# Antibody replacements at the surface of a DksA/TraR zinc finger

The binder covered a helical face and an adjoining cysteine-bearing region, rich in lysine and arginine, on a DksA/TraR C4-type zinc finger domain-containing protein from Spirochaetota.

Target: MDKKLLHQKEENIKNLIEQLRQTNEFLQKETGVIAPSVSLGRVTRMEAIGEKAINEHALSLNIQRINRLENALKRIEQGTYGLCIRCAKEIPEGRLEQVPEALLCVCCAEKKR

Starting antibody Fv: VH: EVQLVESGGGLVQPGGSLRLSCAASGFTFNDLAMHWVRQAPGKGLEWVAAIGMGSGRTYYADSVKGRFTISADTSKNTAYLQMNSLRAEDTAVYYCSRPYDSDDRIVWGQGTLVTVSS VL: DIQMTQSPSSLSASVGDRVTITCRASQDIFDYFAWYQQKPGKAPKLLIYSADTLESGVPSRFSGSRSGTDFTLTISSLQPEDFATYYCQQYFSNRWTFGQGTKVEIK

Predicted starting complex, target first:
């Protein structure tokens, strides 16, 4: 992968991390304590509790993805980005467009079960 | 049933050359990376080189870069390590190793001894 | 390259003791991590892969765990045949690295 394409990938990954961090800030506000209210019905309170649980799961998944993306930035710095860790083939550009943090080519990913 | 067999080790003088072979058999997938790892007497494990058996892409430890060349013959499922300009510190048992087929297990050969001495 | 810092470098323990060996990676390697046992004159033997998965035929007294970049091998009740040197390894990249080893001696 040439230097220009690597710099483009690096910038795209940084932008994605920033977008995920902004989403997490929003989700953290939505996972705050739901205070009791005498004016709310039980169904409305149950809906609010359910939405909080969904948002907490989404927050956790985004934190995990940020960690994988930060690891991808380290791989760019180290010169190992975009190579399958099982077979050393280049990971296809289309896969890296969708999953910049990918460690396996499509073939090796399908072989693992 | 899966097997890695190293060969080609022996005694060689400093500055000399030697070629190691690693023949793989019994694997379902033959395009995964093949690695050489060495262990000097009384020392720990040191990774040496790797080759993608399908891609031909190579990797080298800094300690051997420029002196060792890893290659593959995919028709024979065999990797080679050409060792040139050998030094006393290259004395070690040399193992080949690769991932198993569908999981993260790592398979090792029995090793072949290389001795670099006057 | 990814450094694997293994500790202790050696230990002595009695049969029946619980033994713990640790390994720290210099960056996140997720679960692309293995433990090996090596006896003199033999090739390394895989004990644990994917950080916590026991290889077939390995006694259940061996276990592995991961917390972030810290990895632990535990032998719950040390046996005489467990006298060996143990190595950790990352396979997160095609440039493998190993810990320096831990020699386990039976008192």
């Amino acid at each position: 992968m040439d230097k220009k394409l690597l710099h483009q990938k690096e910038e795209n990954i940084k932008n994605l991390i920033e977008q995920l961090r902004q989403t997490n800030e929003f989700l953290q506000k939505e996972t705050g304590v739901i205070a009791p209210s005498v004016s709310l019905g039980r169904v409305t309170r149950m809906e609010a509790i359910g939405e909080k649980a969904i948002n907490e799961h989404a927050l956790s998944l985004n934190i995990q993805r940020i960690n994988r993306l930060e690891n991808a930035l380290k791989r760019i710095e180290q010169g190992t980005y975009g190579l399958c860790i099982r077979c050393a083939k280049e990971i296809p550009e289309g896969r890296l467009e969708q999953v910049p943090e990918a460690l396996l080519c499509v073939c090796c990913a399908e072989k693992k079960r | 049933e899966v097997q890695l067999v190293e060969s080609g080790g022996g005694l060689v003088q400093p500055g000399g050359s030697l070629r190691l072979s690693c023949a793989a058999s019994g694997f379902t997938f033959n395009d995964l990376a093949m690695h050489w790892v060495r262990q000097a007497p009384g020392k720990g494990l040191e990774w040496v080189a790797a080759i993608g058996m399908g891609s031909g892409r190579t990797y080298y430890a800094d300690s051997v870069k420029g002196r060792f060349t890893i290659s593959a013959d995919t028709s024979k499922n065999t990797a080679y390590l050409q060792m040139n300009s050998l030094r006393a510190e290259d004395t070690a048992v040399y193992y080949c190793s690769r991932p198993y087929d569908s999981d993260d297990r790592i398979v090792w050969g029995q090793g072949t001894l290389v001795t670099v001495s006057s | 390259d990814i450094q694997m810092t293994q500790s202790p470098s050696s230990l002595s323990a009695s049969v029946g003791d619980r033994v713990t060996i640790t390994c720290r990676a210099s960056q996140d390697i997720f679960d692309y991590f293995a433990w090996y046992q090596q006896k003199p004159g033999k090739a390394p033997k895989l004990l644990i892969y994917s950080a916590d998965t026991l290889e077939s035929g390995v006694p259940s007294r061996f276990s592995g765990s991961r917390s972030g970049t810290d990895f632990t091998l535990t032998i719950s009740s040390l046996q005489p045949e467990d006298f060996a040197t143990y190595y950790c390894q990352q396979y997160f990249s095609n440039r493998w690295t190993f810990g320096q080893g831990t020699k386990v001696e039976i008192k």

All structures and outcomes came from computational prediction, not laboratory measurement. Numbering is sequential along each chain; binder residues are marked VH or VL, and unmarked residues belong to the target. Each design was built on and compared with the best so far, the working design.

## VH S to I at position 55, R to K at 57, S to H at 102

The predicted consequence was greatly weakened binding, and the starting design was kept. VH S55 had rested against K89, while VH R57 had touched L83 and paired with E90. No reliable complex emerged to show which replacement mattered.

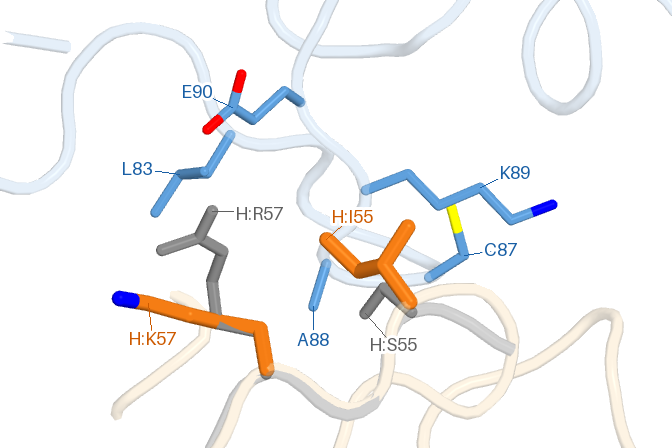
VH I55 and K57 (orange) are overlaid on the earlier pose, with old side chains gray and target residues, including K89 and E90, blue. Here and below, any dashes link polar atoms that lie close in one sampled model; the text follows the consensus of the predictions, so the two can differ.

## VH L to G at position 32; VL Y to D at 91, N to I at 94

What these replacements did to predicted binding was strengthen it, and all were carried forward. VL D91 formed a salt bridge with R86, plausibly offsetting the packing lost with VH L32. VL I94 exchanged a hydrogen bond to the C84 backbone for one to the I85 backbone and packed against C87.

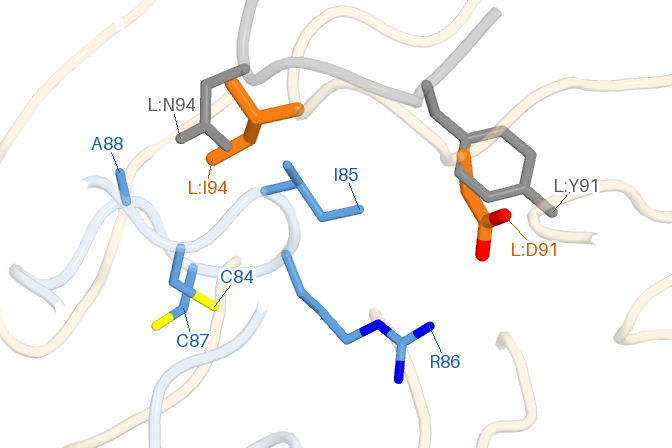
VL D91 and I94 are shown with I85, R86 and C87.

## VH G to S at position 32; VL Y to F at 49, F to S at 92

Introduced together, these were neutral for predicted binding and were not kept. VL S92 lost the ring's packing against N71 and L103, but VL F30 reached L103, perhaps compensating. VH S32 only grazed the target, and VL F49 made no lasting contact.

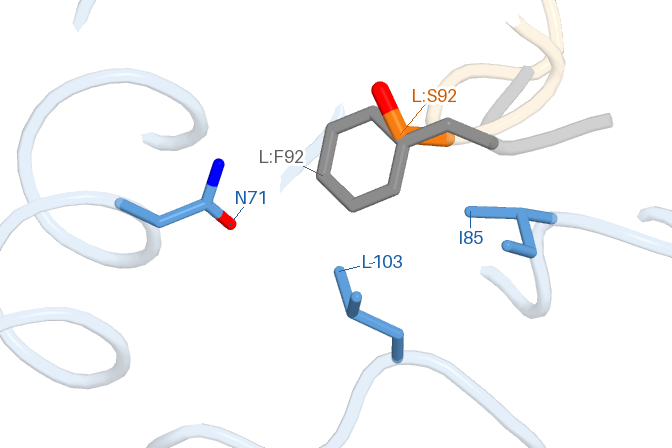
VL S92 is shown with N71 and L103.

## VH P to I at position 99, D to T at 104; VL Y to H at 49

The computed consequence was much weaker binding. VH I99 and T104 gained packing against R86 and K112, respectively, while VL I94 lost its backbone bond. The contacts did not explain so large a decline, although removing an acid near this basic surface may have contributed.

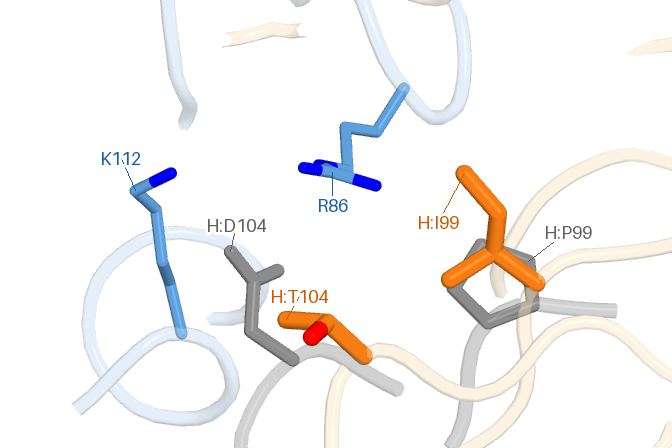
VH I99 and T104 are shown with R86 and K112.

## VH G to T at position 32; VL F to Y at 92, I to V at 94

What this set did to modelled binding was weaken it. VL Y92 added a hydrogen bond to N71, but the shorter VL V94 lost the I85 bond and C87 packing. VH R57 also released A88, and these losses may have outweighed the gains.

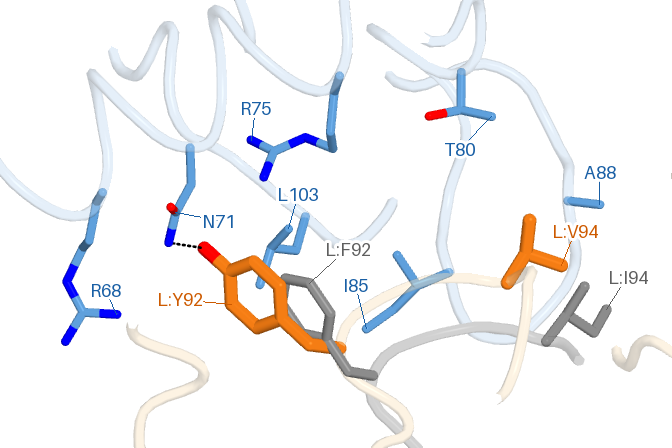
VL Y92 and V94 are shown with N71, I85 and L103.

## VH Y to L at position 59, D to F at 104; VL Y to E at 32

In the working design, these were a major setback for predicted binding. No dependable complex remained. VH Y59 had covered A88, and VL Y32 had covered I85 and L103, a nonpolar patch probably ill suited to glutamate.

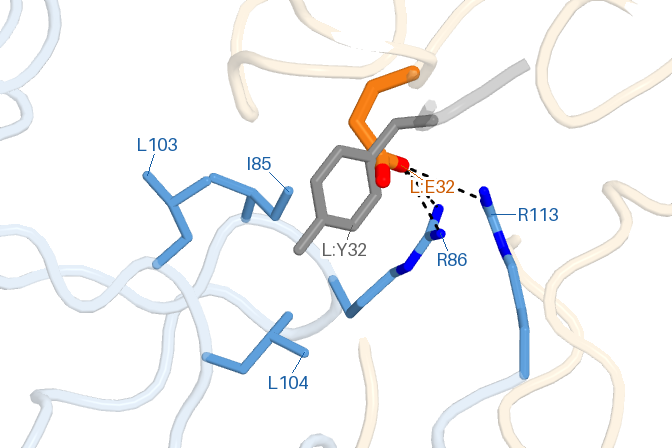
VL E32 is shown with I85 and L103.

## VH D to W at position 31; VL Y to L at 32, F to L at 92

The result was far weaker predicted binding, with the binder's placement uncertain. The replacements removed the VH D31 salt bridge to K111 and two aromatic rings that had rested on L103.

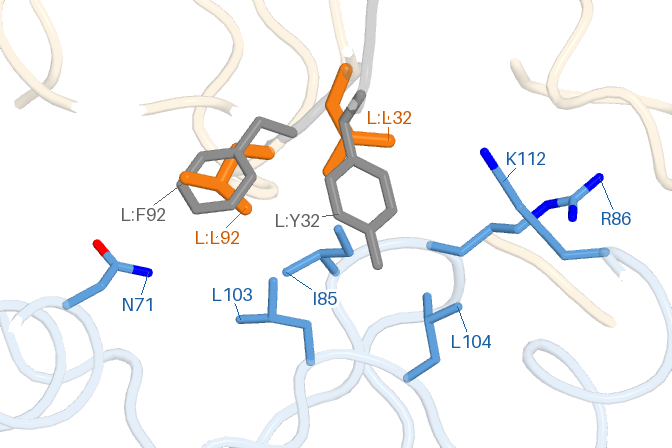
VL L32 and L92 are shown with N71, I85 and L103.

## VH R to L at position 98; VL Y to L at 32, Y to F at 49

These replacements sharply weakened predicted binding and left no reliable pose. Removing VH R98 might have relieved repulsion from K111, but VL Y32 was lost again, suggesting that leucine could not reproduce its packing against I85 and L103.

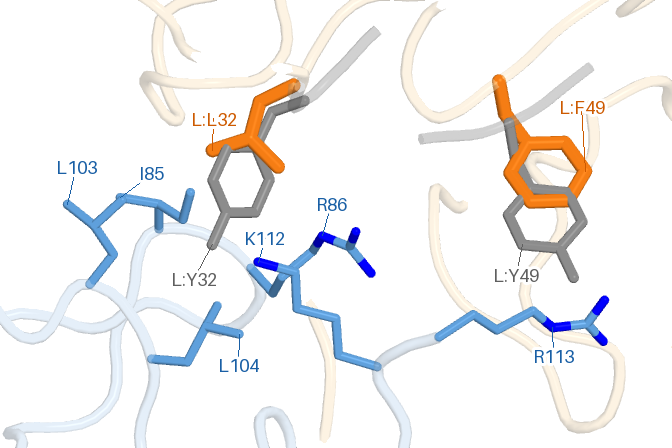
VL L32 and F49 are shown with I85, R86 and L103.

## VH R to K at position 98, S to H at 102; VL D to G at 91

Together, these were a large setback for modelled binding, and the pose was unresolved. Glycine could not keep the VL D91 salt bridge to R86. VH H102 added bulk where serine had skimmed K111, K112 and R113.

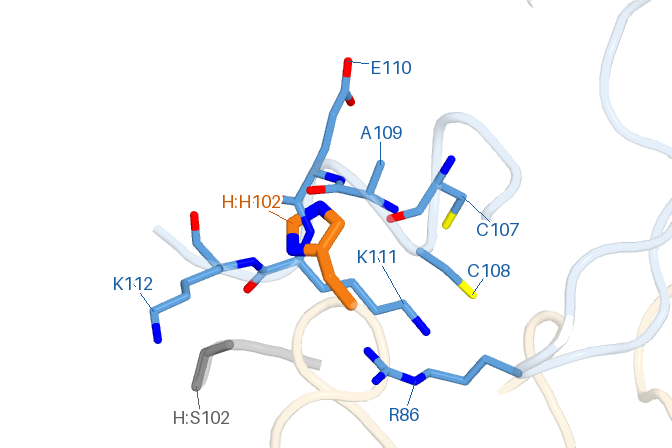
VH H102 is overlaid on the earlier pose with K111 and K112.

## VH A to E at position 33, S to W at 55 and 102; VL F to W at 92

The predicted consequence was much poorer binding, without a credible complex. Three small VH residues at the edge of contact became larger, as did the VL ring against N71 and L103, so crowding was a possible cause.

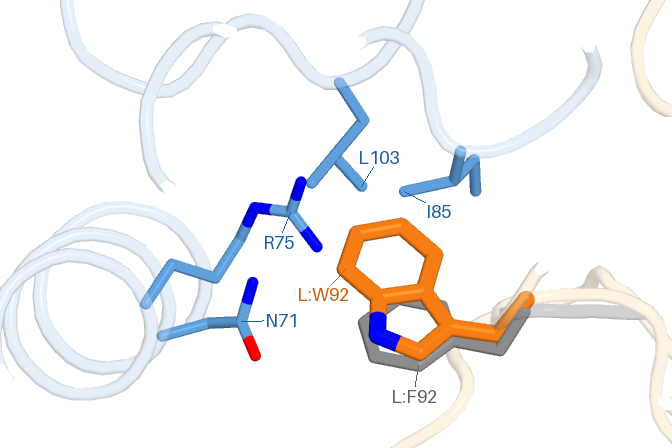
VL W92 is overlaid on the earlier pose with N71 and L103.

## VH D to Y at position 104; VL F to N at 30, F to L at 92

What these did to expected binding was weaken it greatly, leaving no settled pose. They removed an acid and both phenylalanines against N71, of which VL F30 had also covered N67 and R68.

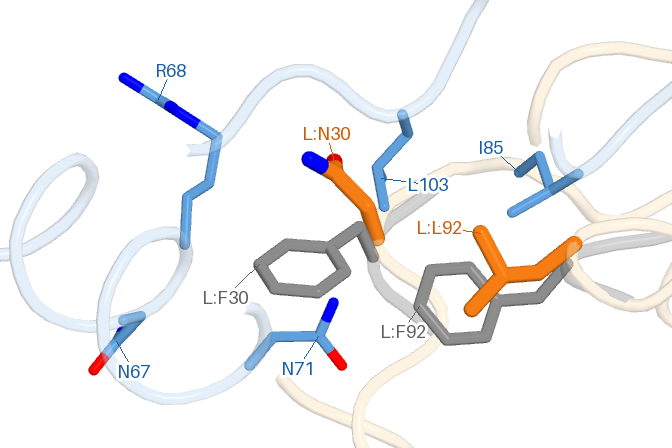
VL N30 and L92 are overlaid on the earlier pose with R68, N71 and L103.

## VH R to F at position 57, D to E at 101; VL F to D at 92, I to G at 94

This combination was a severe setback for predicted binding and could not be placed reliably. Phenylalanine could not replace the bonds from VH R57 to E90 and the A88 backbone, and VL D92 put a charge where a ring had met nonpolar L103.

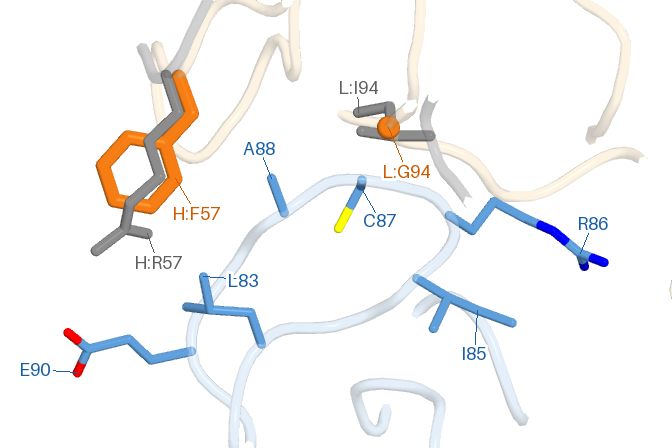
VH F57 and VL G94 are overlaid on the earlier pose with C87, A88 and E90.

## VH Y to I at position 59, S to E at 102; VL F to N at 30

The consequence was roughly preserved predicted binding, and the working design stood. In a shifted pose, VH I59 met T80 and L83 instead of A88, perhaps balancing the helix contacts lost with VL F30. VH E102 only brushed K112.

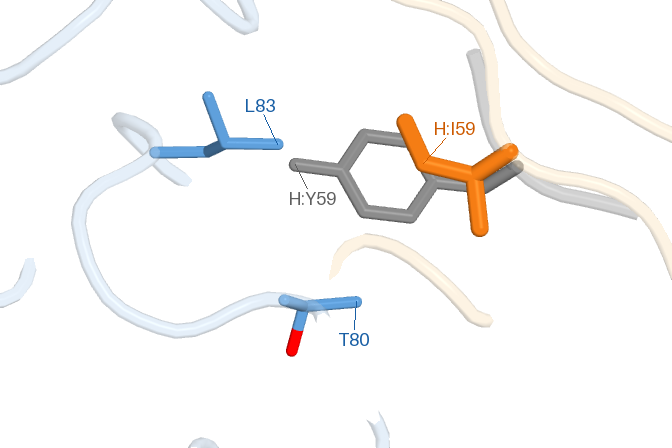
VH I59 is shown with T80 and L83, with the old binder overlaid on the new pose.

## VH N to D at position 30, I to M at 106; VL F to L at 92, R to Q at 95

These replacements strengthened predicted binding and joined the working design. Their own contacts explained little: VL L92 kept L103 but lost N71, VH M106 grazed R86, and the others made no lasting contact. Elsewhere, VH D31 regained its salt bridge to K89 and VH A33 its backbone bond to R86. A more negative binder may have suited this basic surface.

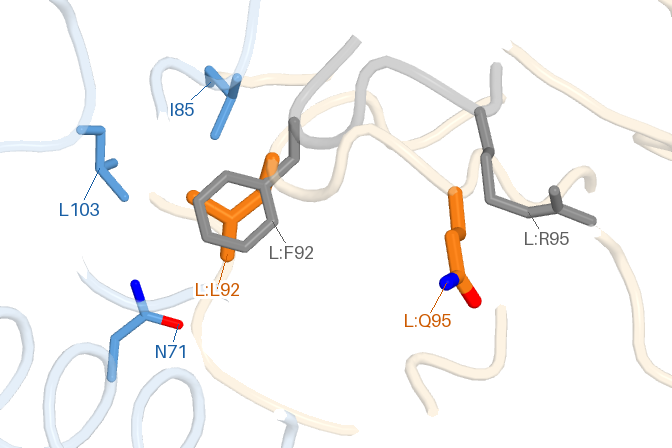
VL L92 and Q95 are shown with N71, I85 and L103.

## VH G to P at position 52, D to Q at 101; VL S to R at 50, D to Y at 91

Introduced together, these were neutral for computed binding and were not adopted. VL Y91 lost the salt bridge to R86, and VL R50 brought a like charge near that arginine. The pose shifted, and VH P52 packing against L83, with new bonds to the target backbone, may have compensated.

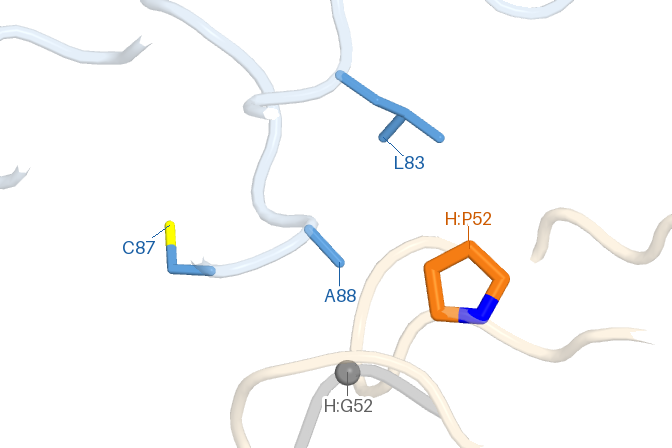
VH P52 is shown with L83, C87 and A88.

## VH S to N at position 55; VL D to L at 28, S to N at 93

The predicted consequence was stronger binding, and all three were kept. VL N93 gained a hydrogen bond to R75, while VL L28 traded a hydrogen bond to N67 for packing. VH N55 preserved serine's contacts with A88 and K89, and VH M106 settled against R86.

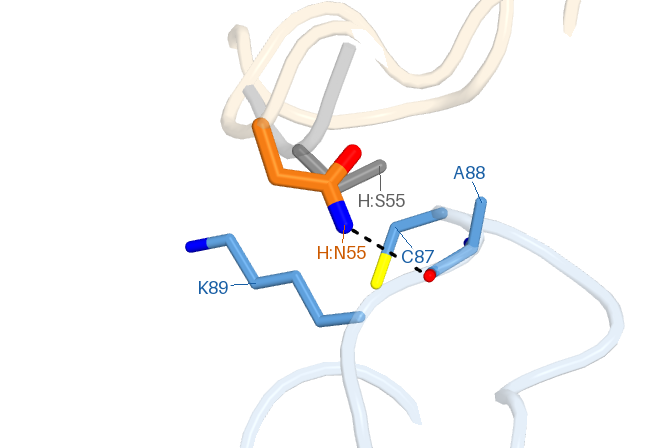
VH N55 is shown with A88 and K89.

## The final design and the target's preferences

The last design was the best, with far stronger predicted binding than the start. It carried the new residues VH D30, G32, N55 and M106, and VL L28, D91, L92, N93, I94 and Q95.

Final Fv: VH: EVQLVESGGGLVQPGGSLRLSCAASGFTFDDGAMHWVRQAPGKGLEWVAAIGMGNGRTYYADSVKGRFTISADTSKNTAYLQMNSLRAEDTAVYYCSRPYDSDDRMVWGQGTLVTVSS VL: DIQMTQSPSSLSASVGDRVTITCRASQLIFDYFAWYQQKPGKAPKLLIYSADTLESGVPSRFSGSRSGTDFTLTISSLQPEDFATYYCQQDLNIQWTFGQGTKVEIK

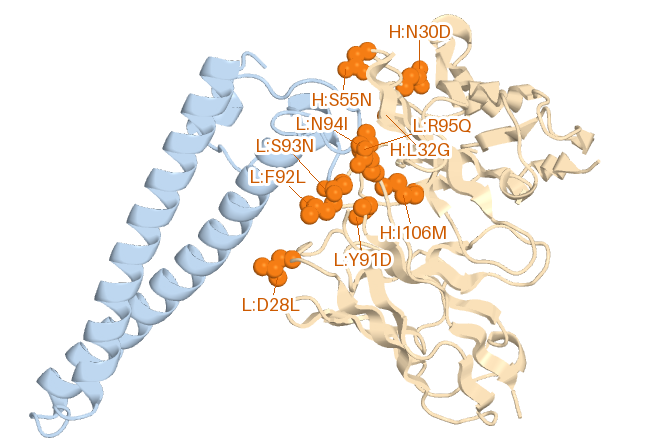
The final complex shows the target in pale blue, the binder in pale orange and replaced side chains as orange spheres.

Because replacements came in groups, individual preferences remained inferences. The predictions favored acids facing the basic residues: VH D31 at K89, VH D104 at R86 and K112, and VL D91 at R86, although a shifted pose did without the last. They also favored VH R57 opposite E90, small hydrogen-bonding side chains at VH 55 and VL 93, and nonpolar packing from VL Y32, L92 and I94 across I85, L103 and A88. VL L28 and F30 covered the helix.

The predictions disfavored every design that replaced VL Y32, VH R57 or VH D104, put a bulky hydrophobic residue at VH 55, or placed a ring at VH 102.